Shaping a minibinder for a YgiT-type zinc finger protein

How does a small protein grip a surface that offers backbone hydrogen bonds along a strand, oily side chains nearby and charges around them? Each polar group it buries needs a partner to replace water, and each nonpolar group has to fit. That was the problem for an 83-residue minibinder against a YgiT-type zinc finger domain-containing protein from Bacillales. The structures and binding outcomes here were all computed, with no affinity measurements behind them.

This was the target: MGFCCGATMVGAVGTLRQGSTIIHNVPLLFCPVCHHVEVHHAVEHEFQLMLEYARGDGAREVNLKDNIEPEMIAEWKECCTSFQEGYPEVVLREQIDMALDLMNVAKDLGDEEWEKTLKHRLHRLGKQLRRFQKTKSR

And this was the starting binder: GFELVSIEPNPEDNGAVVIIQDGDTLYAFQFENEDGELILIAFMRLSEDFDAAGEEEEEAEEIAEEFLKEEYGDNFVEIIFNQ

Modelled complex:
Amino acid sequence: MGFCCGATMVGAVGTLRQGSTIIHNVPLLFCPVCHHVEVHHAVEHEFQLMLEYARGDGAREVNLKDNIEPEMIAEWKECCTSFQEGYPEVVLREQIDMALDLMNVAKDLGDEEWEKTLKHRLHRLGKQLRRFQKTKSR
Amino acid sequence: GFELVSIEPNPEDNGAVVIIQDGDTLYAFQFENEDGELILIAFMRLSEDFDAAGEEEEEAEEIAEEFLKEEYGDNFVEIIFNQ
Repeated sequence: MGFCCGATMVGAVGTLRQGSTIIHNVPLLFCPVCHHVEVHHAVEHEFQLMLEYARGDGAREVNLKDNIEPEMIAEWKECCTSFQEGYPEVVLREQIDMALDLMNVAKDLGDEEWEKTLKHRLHRLGKQLRRFQKTKSR
Repeated sequence: GFELVSIEPNPEDNGAVVIIQDGDTLYAFQFENEDGELILIAFMRLSEDFDAAGEEEEEAEEIAEEFLKEEYGDNFVEIIFNQ
């Protein structure tokens, strides 16, 4: 199980840009709190090899999918958790705080449309936080 | 339709992350500021299963940028990175 910021890391499959090269279908770990992304160690060797070949060949896009063996996938899955299980209440509170700070900026600028948008977002975040708290405790 | 889940600016790393949702599927976008232009440096589907990323990546990216504009206004790059 991977951990970051007091939360288990979430499994992801994605596309990474490394300089001028884009690499598709990479097994990743993603922190739901600080959003750190790392290539899973089980595929790191294949990832680095593909990157070297792409840069030497001048390829702009490459796909890691066909170079990943089943045991690499199995090892990656053992480290993963789902986003719903790893998305802690603290992230919702941080999003609310950020939206409140931006509300002050929008008010200071007299931007009524931006202020309306932020009020809508605060309403949604508040509903999400209340649902999360109900599921957790009552 | 796509819903915004999270926006997290990270000015220390000159970046920002957007998480959006389409039904049960969650997507994360890592952006980096390169001379006032947001560049997508990572796009991922949050999943415990190894499936190929879909062709929706470009559409989802446009939608993620629209959420950034809604949250931070028309000058969102400047506001996020505090130039």

In the starting model, the binder's fourth strand paired with a target strand, while its sheet met the target's F30, H35 and F83. Each trial edited the current lead, the best design up to that point. Residues belong to the binder unless I call them the target's.

In trial 1, introducing S6A was predicted to weaken binding greatly. On the first strand, the serine had rested against the target's Q95 and hydrogen-bonded to it. Alanine, lacking the hydroxyl, only grazed the target's R131. The binder shifted and I7 also lost its bond to that glutamine, so the hydroxyl may have helped hold this edge.

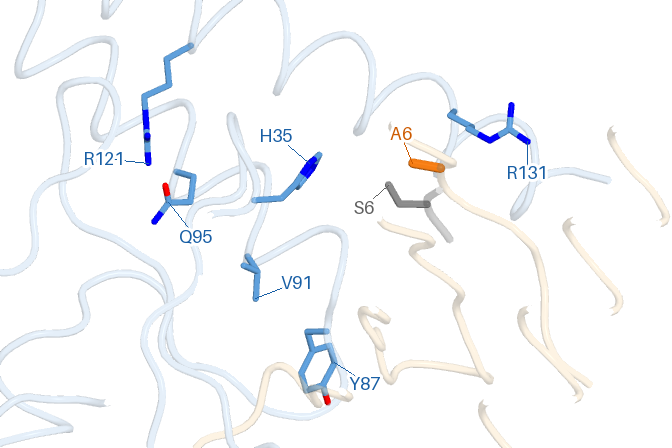
S6A is shown with the old side chain gray, the new one orange and target residues, including Q95 and R131, blue. Dashes in these pictures mark polar contacts in a single prediction; the text goes by what most predictions agree on, which may be fewer bonds.

With F43L swapped in, the design was expected to bind much like the current lead. The pose shifted, but either residue on the fourth strand made a backbone hydrogen bond with the target's T15, which apparently needed no aromatic ring. The edit was not kept.

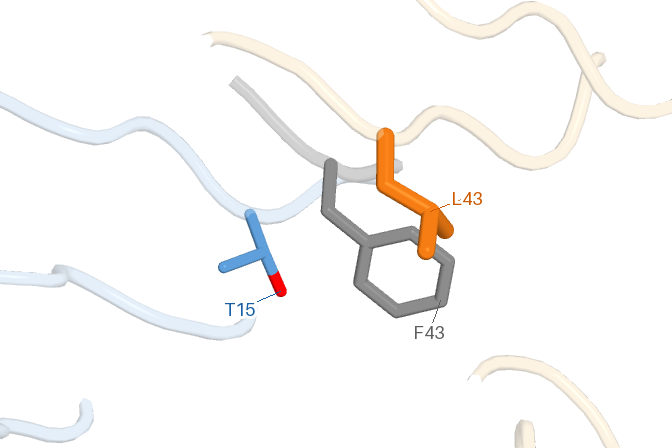
F43L appears beside the target's T15.

Trial 3 looked at D49W, and the prediction was sharply reduced binding. This loop aspartate had formed a salt bridge with the target's K77. Tryptophan removed the charge and added bulk; either could have hurt, but the variant could not be placed reliably on the target.

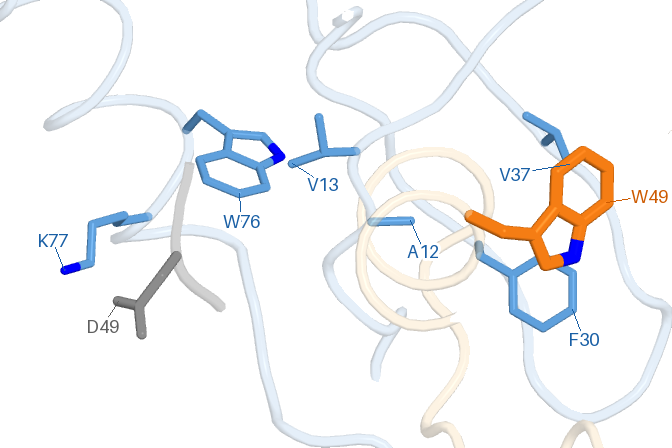
D49W is laid onto the earlier pose, near the target's W76 and K77.

When the binder took on E8K, its predicted engagement was preserved. On the first strand, the glutamate had bonded to the target's Q95 while sitting near a like charge, the target's E94. Lysine formed a salt bridge with that acid and bonded to the backbone of the target's V33. Gains and losses seemed to cancel, and E8 stayed.

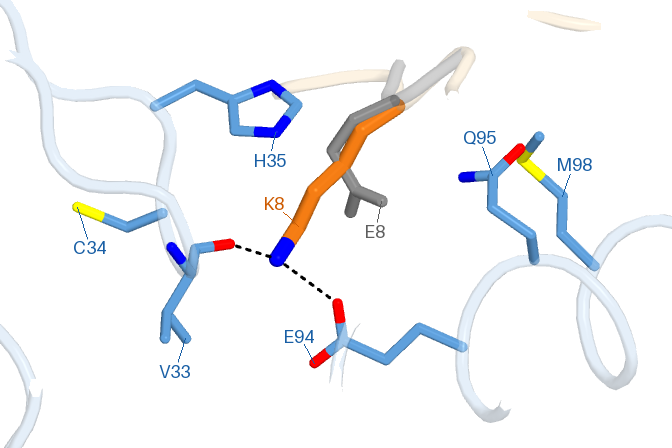
E8K is drawn with the target's V33, H35, E94 and Q95.

A42G was expected to weaken the complex severely. The alanine had only brushed the target's T15 and L16, and the variant gave no dependable pose, so contacts did not explain the loss. Glycine's flexibility may have unsettled the fourth strand.

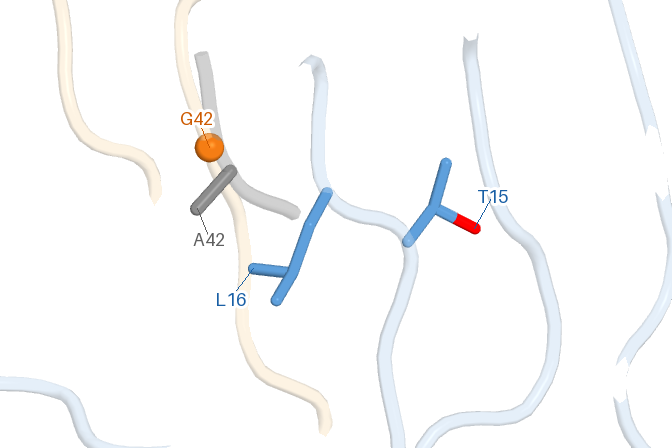
A42G is overlaid on the earlier pose beside the target's T15 and L16.

With S47R, predicted binding ranked far below the current lead. Just beyond the fourth strand, the serine had made backbone hydrogen bonds with the target's G11 and A12. Arginine merely skimmed them, and the binder moved, suggesting that this loop could not readily house a long side chain.

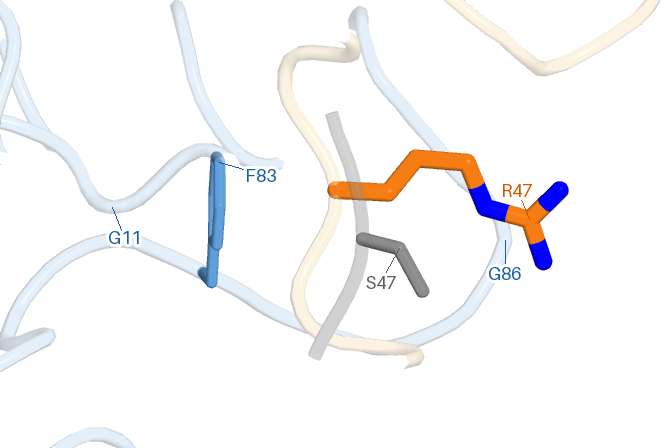
S47R appears with the target's G11, F83 and G86.

Introducing L4Y made modelled binding much weaker. This first-strand leucine had lain against the target's R121, with a backbone hydrogen bond to the target's R124. The larger ring may have fitted poorly, though there was no trustworthy pose to check. The starting design remained the current lead.

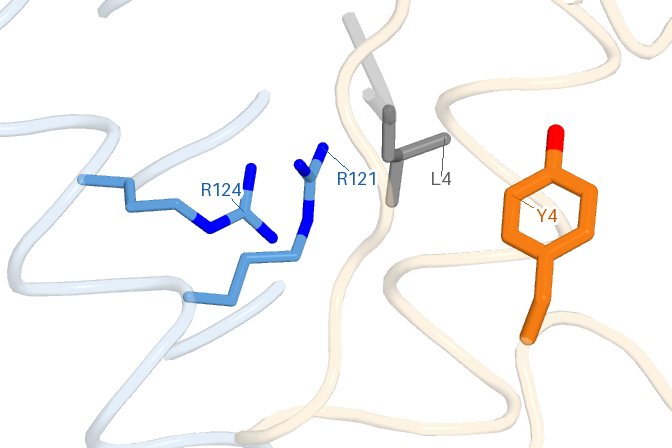
L4Y is placed on the earlier pose next to the target's R121 and R124.

Swapping in V17T+A52I gave a stronger predicted binder. On the second strand, threonine kept valine's contact with the target's H35 and added a hydrogen bond to it. In the loop after the fourth strand, where alanine had made little contact, isoleucine packed against the target's V13 and made a backbone hydrogen bond to the target's N25.

The binder also settled differently. F43 and R45 gained packing along the target strand and E8 paired with the target's R124, while L4 left the target's R121. Both the added hydroxyl and the larger nonpolar surface plausibly helped, but neither edit was tested alone. The pair was carried forward as the current lead.

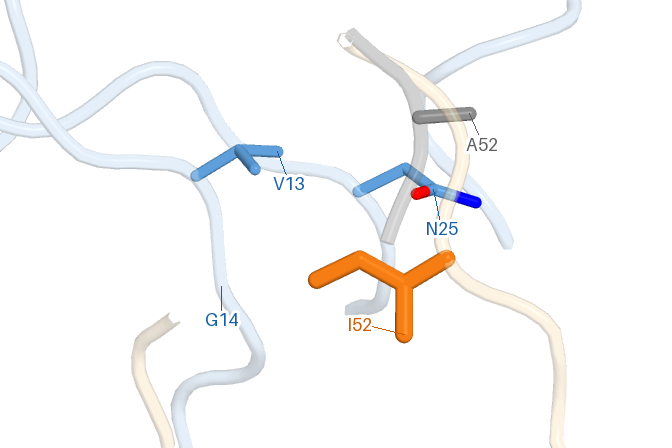
A52I is shown near the target's V13, G14 and N25, with the old binder laid onto the new pose.

Trial 9 examined E57Q, with essentially no predicted effect on binding. Acid and amide alike reached from the first helix to touch and hydrogen-bond with the target's T15, so the charge seemed dispensable. The current lead stood.

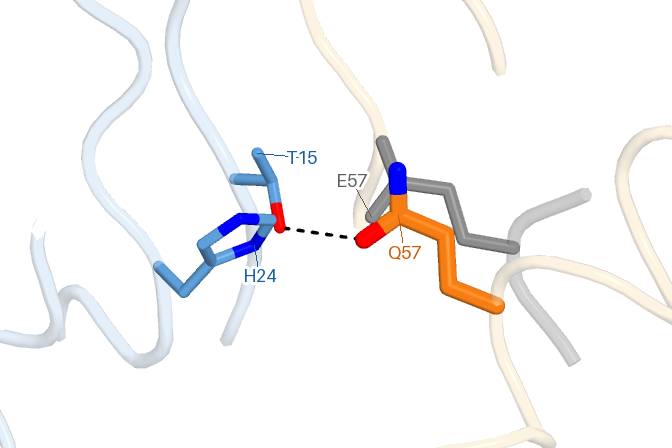
E57Q is drawn beside the target's T15 and H24.

Once the binder took on L46Y+E48K, its modelled engagement was badly impaired. At the end of the fourth strand, leucine had nestled against the target's V10, A12 and F30; tyrosine met the target's S82 instead. In the loop, position 48 traded the target's Q84 for its K77 and S82. Losing the leucine's nonpolar packing was a plausible cause, although the charge reversal could have contributed.

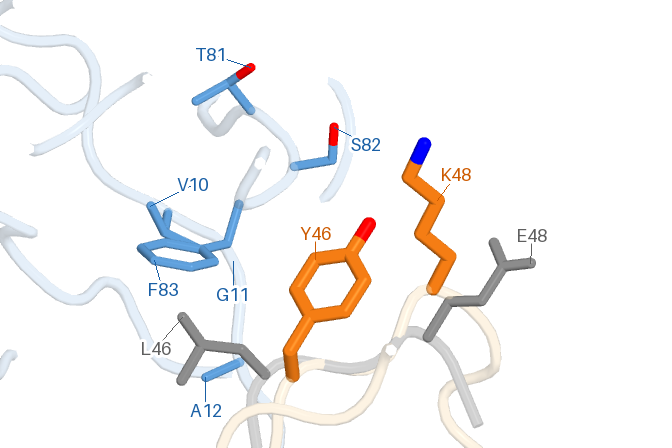
L46Y+E48K is shown near the target's V10, A12 and S82, with the old binder overlaid on the new pose.

S47Y was expected to leave the complex far weaker. Serine made only glancing contacts in the current lead, whereas tyrosine packed against the target's F83 and P88. But F43, R45 and D51 all lost packing. As with arginine, bulk here appeared to disturb the surrounding interface, even though this side chain found partners of its own.

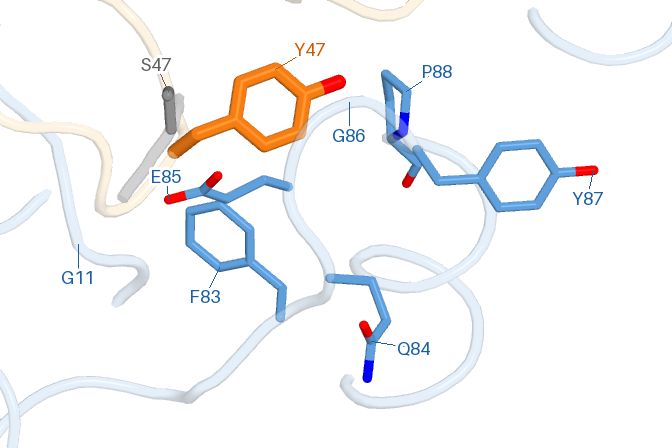
S47Y appears with the target's G11 and its stretch from F83 to P88.

With L46I, the design ranked alongside the current lead in predicted binding. Isoleucine kept contact with the target's F30 and exchanged the target's V10 and A12 for its F83. An aliphatic side chain of the same size seemed to serve equally well, and leucine was retained.

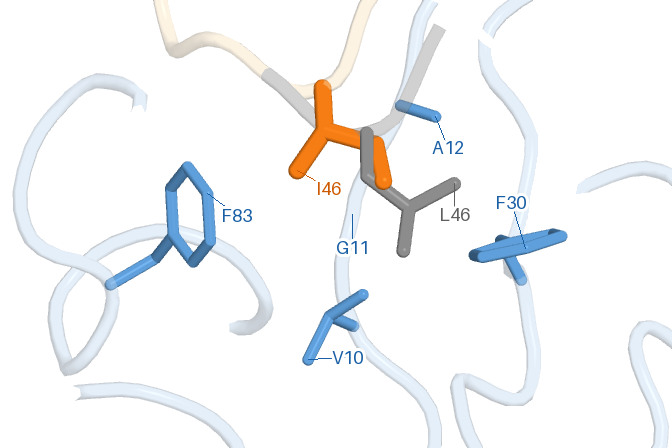
L46I is drawn among the target's V10, A12, F30 and F83.

Introducing L26V improved predicted binding. On the third strand, leucine had touched the target's P88, while valine lay against the target's F83 and Y87. V5, I19 and L46 also gained contact with that tyrosine, although E8 lost its salt bridge to the target's R124. The shorter side chain may have made room for the ring to settle against the sheet. This design became the current lead.

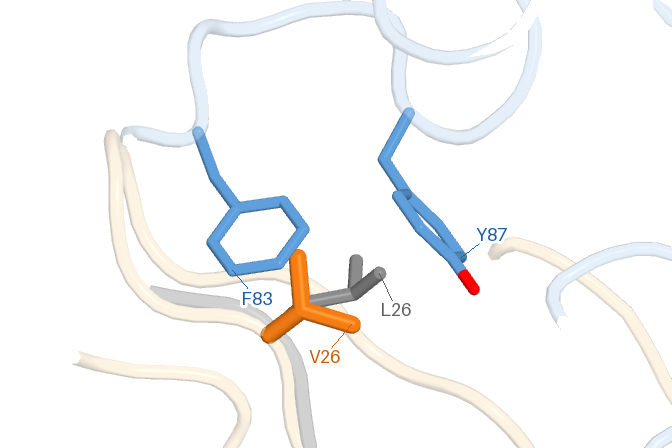
L26V is shown with the target's F83 and Y87, the old binder laid onto the new pose.

Swapping in L40G produced a weaker predicted binder. Both residues scarcely reached the target's R17, yet V5 and I19 lost the target's Y87, and D24 lost the target's F83. The effect was probably indirect, with glycine again loosening the fourth strand.

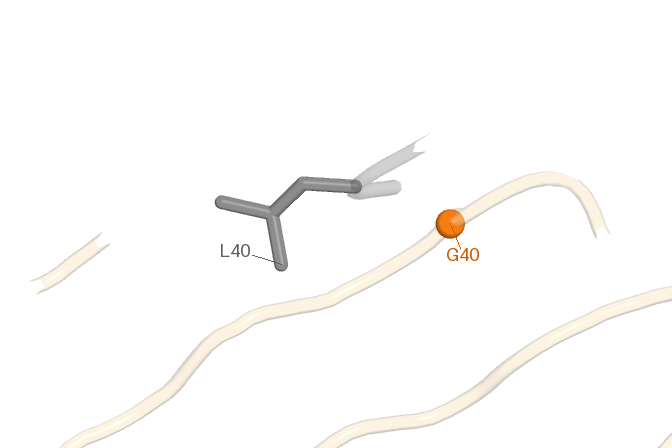
L40G is shown with no target residue close enough to draw.

Trial 15 looked at D51S, and the computed call was reduced binding. The loop aspartate had leaned on the target's K65 and formed a salt bridge with it. Serine, shorter and neutral, held no lasting contact, and I52 lost its bond to the target's N25. The charge pair had probably helped secure this loop.

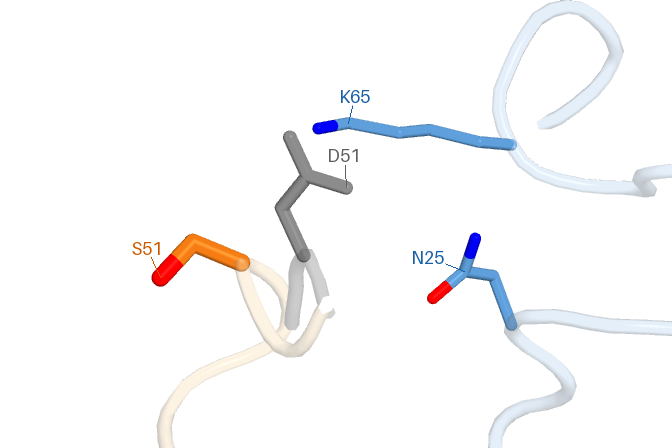
D51S appears near the target's N25 and K65.

When the binder acquired E48F+E57Q, its predicted engagement stayed about the same. Phenylalanine packed against the target's W76, K77, C80 and S82, where glutamate had hardly made contact. Meanwhile, position 57 lost its hydrogen bond to the target's T15, the pose shifted, and V5 and I19 left the target's Y87. One patch apparently gained at another's expense, and neither edit was kept.

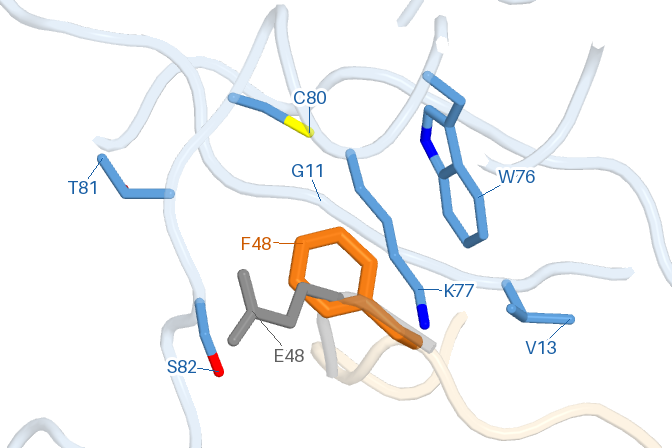
E48F is drawn with the target's W76, K77, C80 and S82.

R45P was expected to weaken the complex. Arginine had packed against the target's V13 and paired with its backbone, while proline barely reached it. Proline has no amide hydrogen to donate and restricts the backbone, which likely spoiled the fourth strand's pairing. Nearby, L46 and F50 also lost some packing.

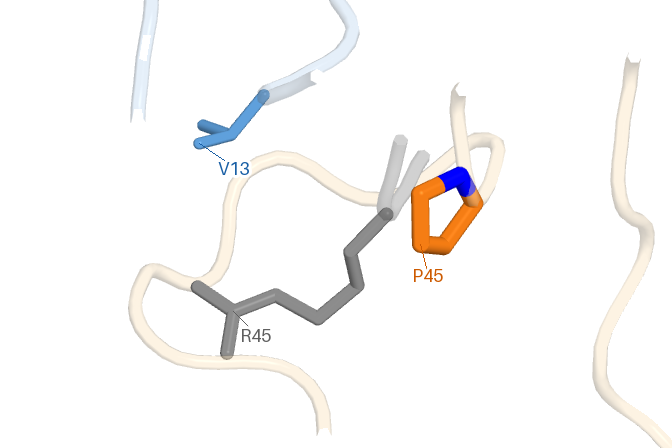
R45P is shown beside the target's V13.

With E8D+I19M, predicted binding ranked below the current lead. The shorter aspartate still touched the target's H35 but lost glutamate's salt bridge to the target's R131. On the second strand, methionine kept the target's F30 but gave up isoleucine's contacts with the target's H35 and Y87. The earlier tolerance of E8K pointed toward I19M, but that was a different background, and these edits were not separated.

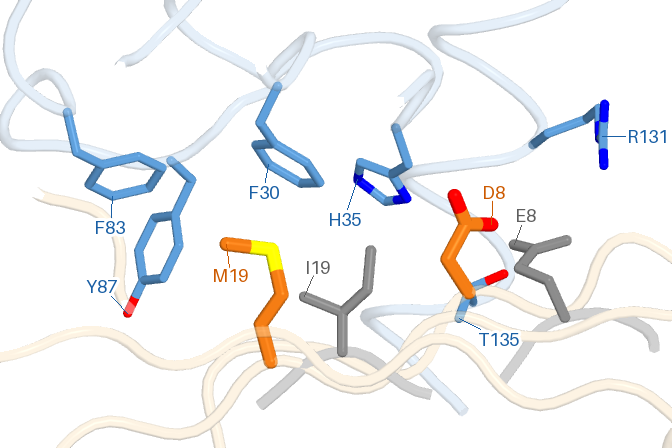
E8D+I19M appears with the target's F30, H35, Y87 and R131.

The best design overall therefore carried V17T+A52I+L26V. It was predicted to bind better than the start, and its interface was modelled with confidence.

This was its sequence: GFELVSIEPNPEDNGATVIIQDGDTVYAFQFENEDGELILIAFMRLSEDFDIAGEEEEEAEEIAEEFLKEEYGDNFVEIIFNQ

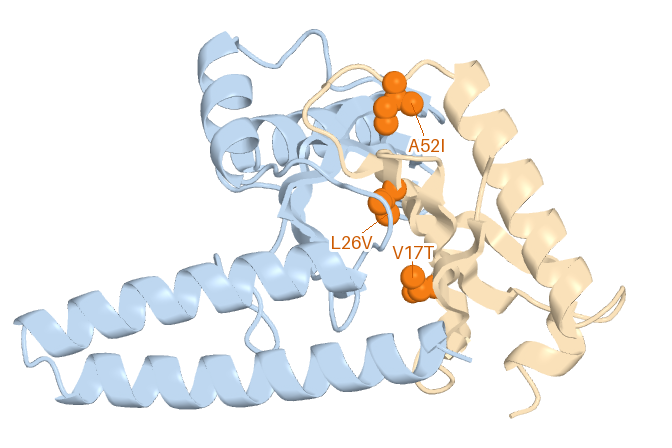
The whole final complex shows the target in pale blue and the binder in pale orange, with the side chains changed by V17T+A52I+L26V as orange spheres.

So what did this target want from a binder? The predictions favored an intact fourth strand, with I41, F43 and R45 pairing with the backbone of the target's R17, T15 and V13. Leucine served equally at 43, but glycine at 40 or 42 and proline at 45 were disfavored. Beside that strand, I19, V26, A28, M44 and L46 covered the patch around the target's F30, F83 and Y87, with compact valine preferred at 26 and leucine or isoleucine suited to 46.

In the following loop, the predictions favored small serine at 47 over arginine or tyrosine, aspartate over tryptophan at 49, and an acid at 51 facing the target's K65. F50 made broad aromatic packing, though it was never varied. Threonine at 17 and isoleucine at 52 were favored together, while the negative charges at 8 and 57 appeared negotiable. Alanine at 6 and tyrosine at 4 were best avoided, at least in the starting design, as was added bulk that disturbed packing along the paired strand.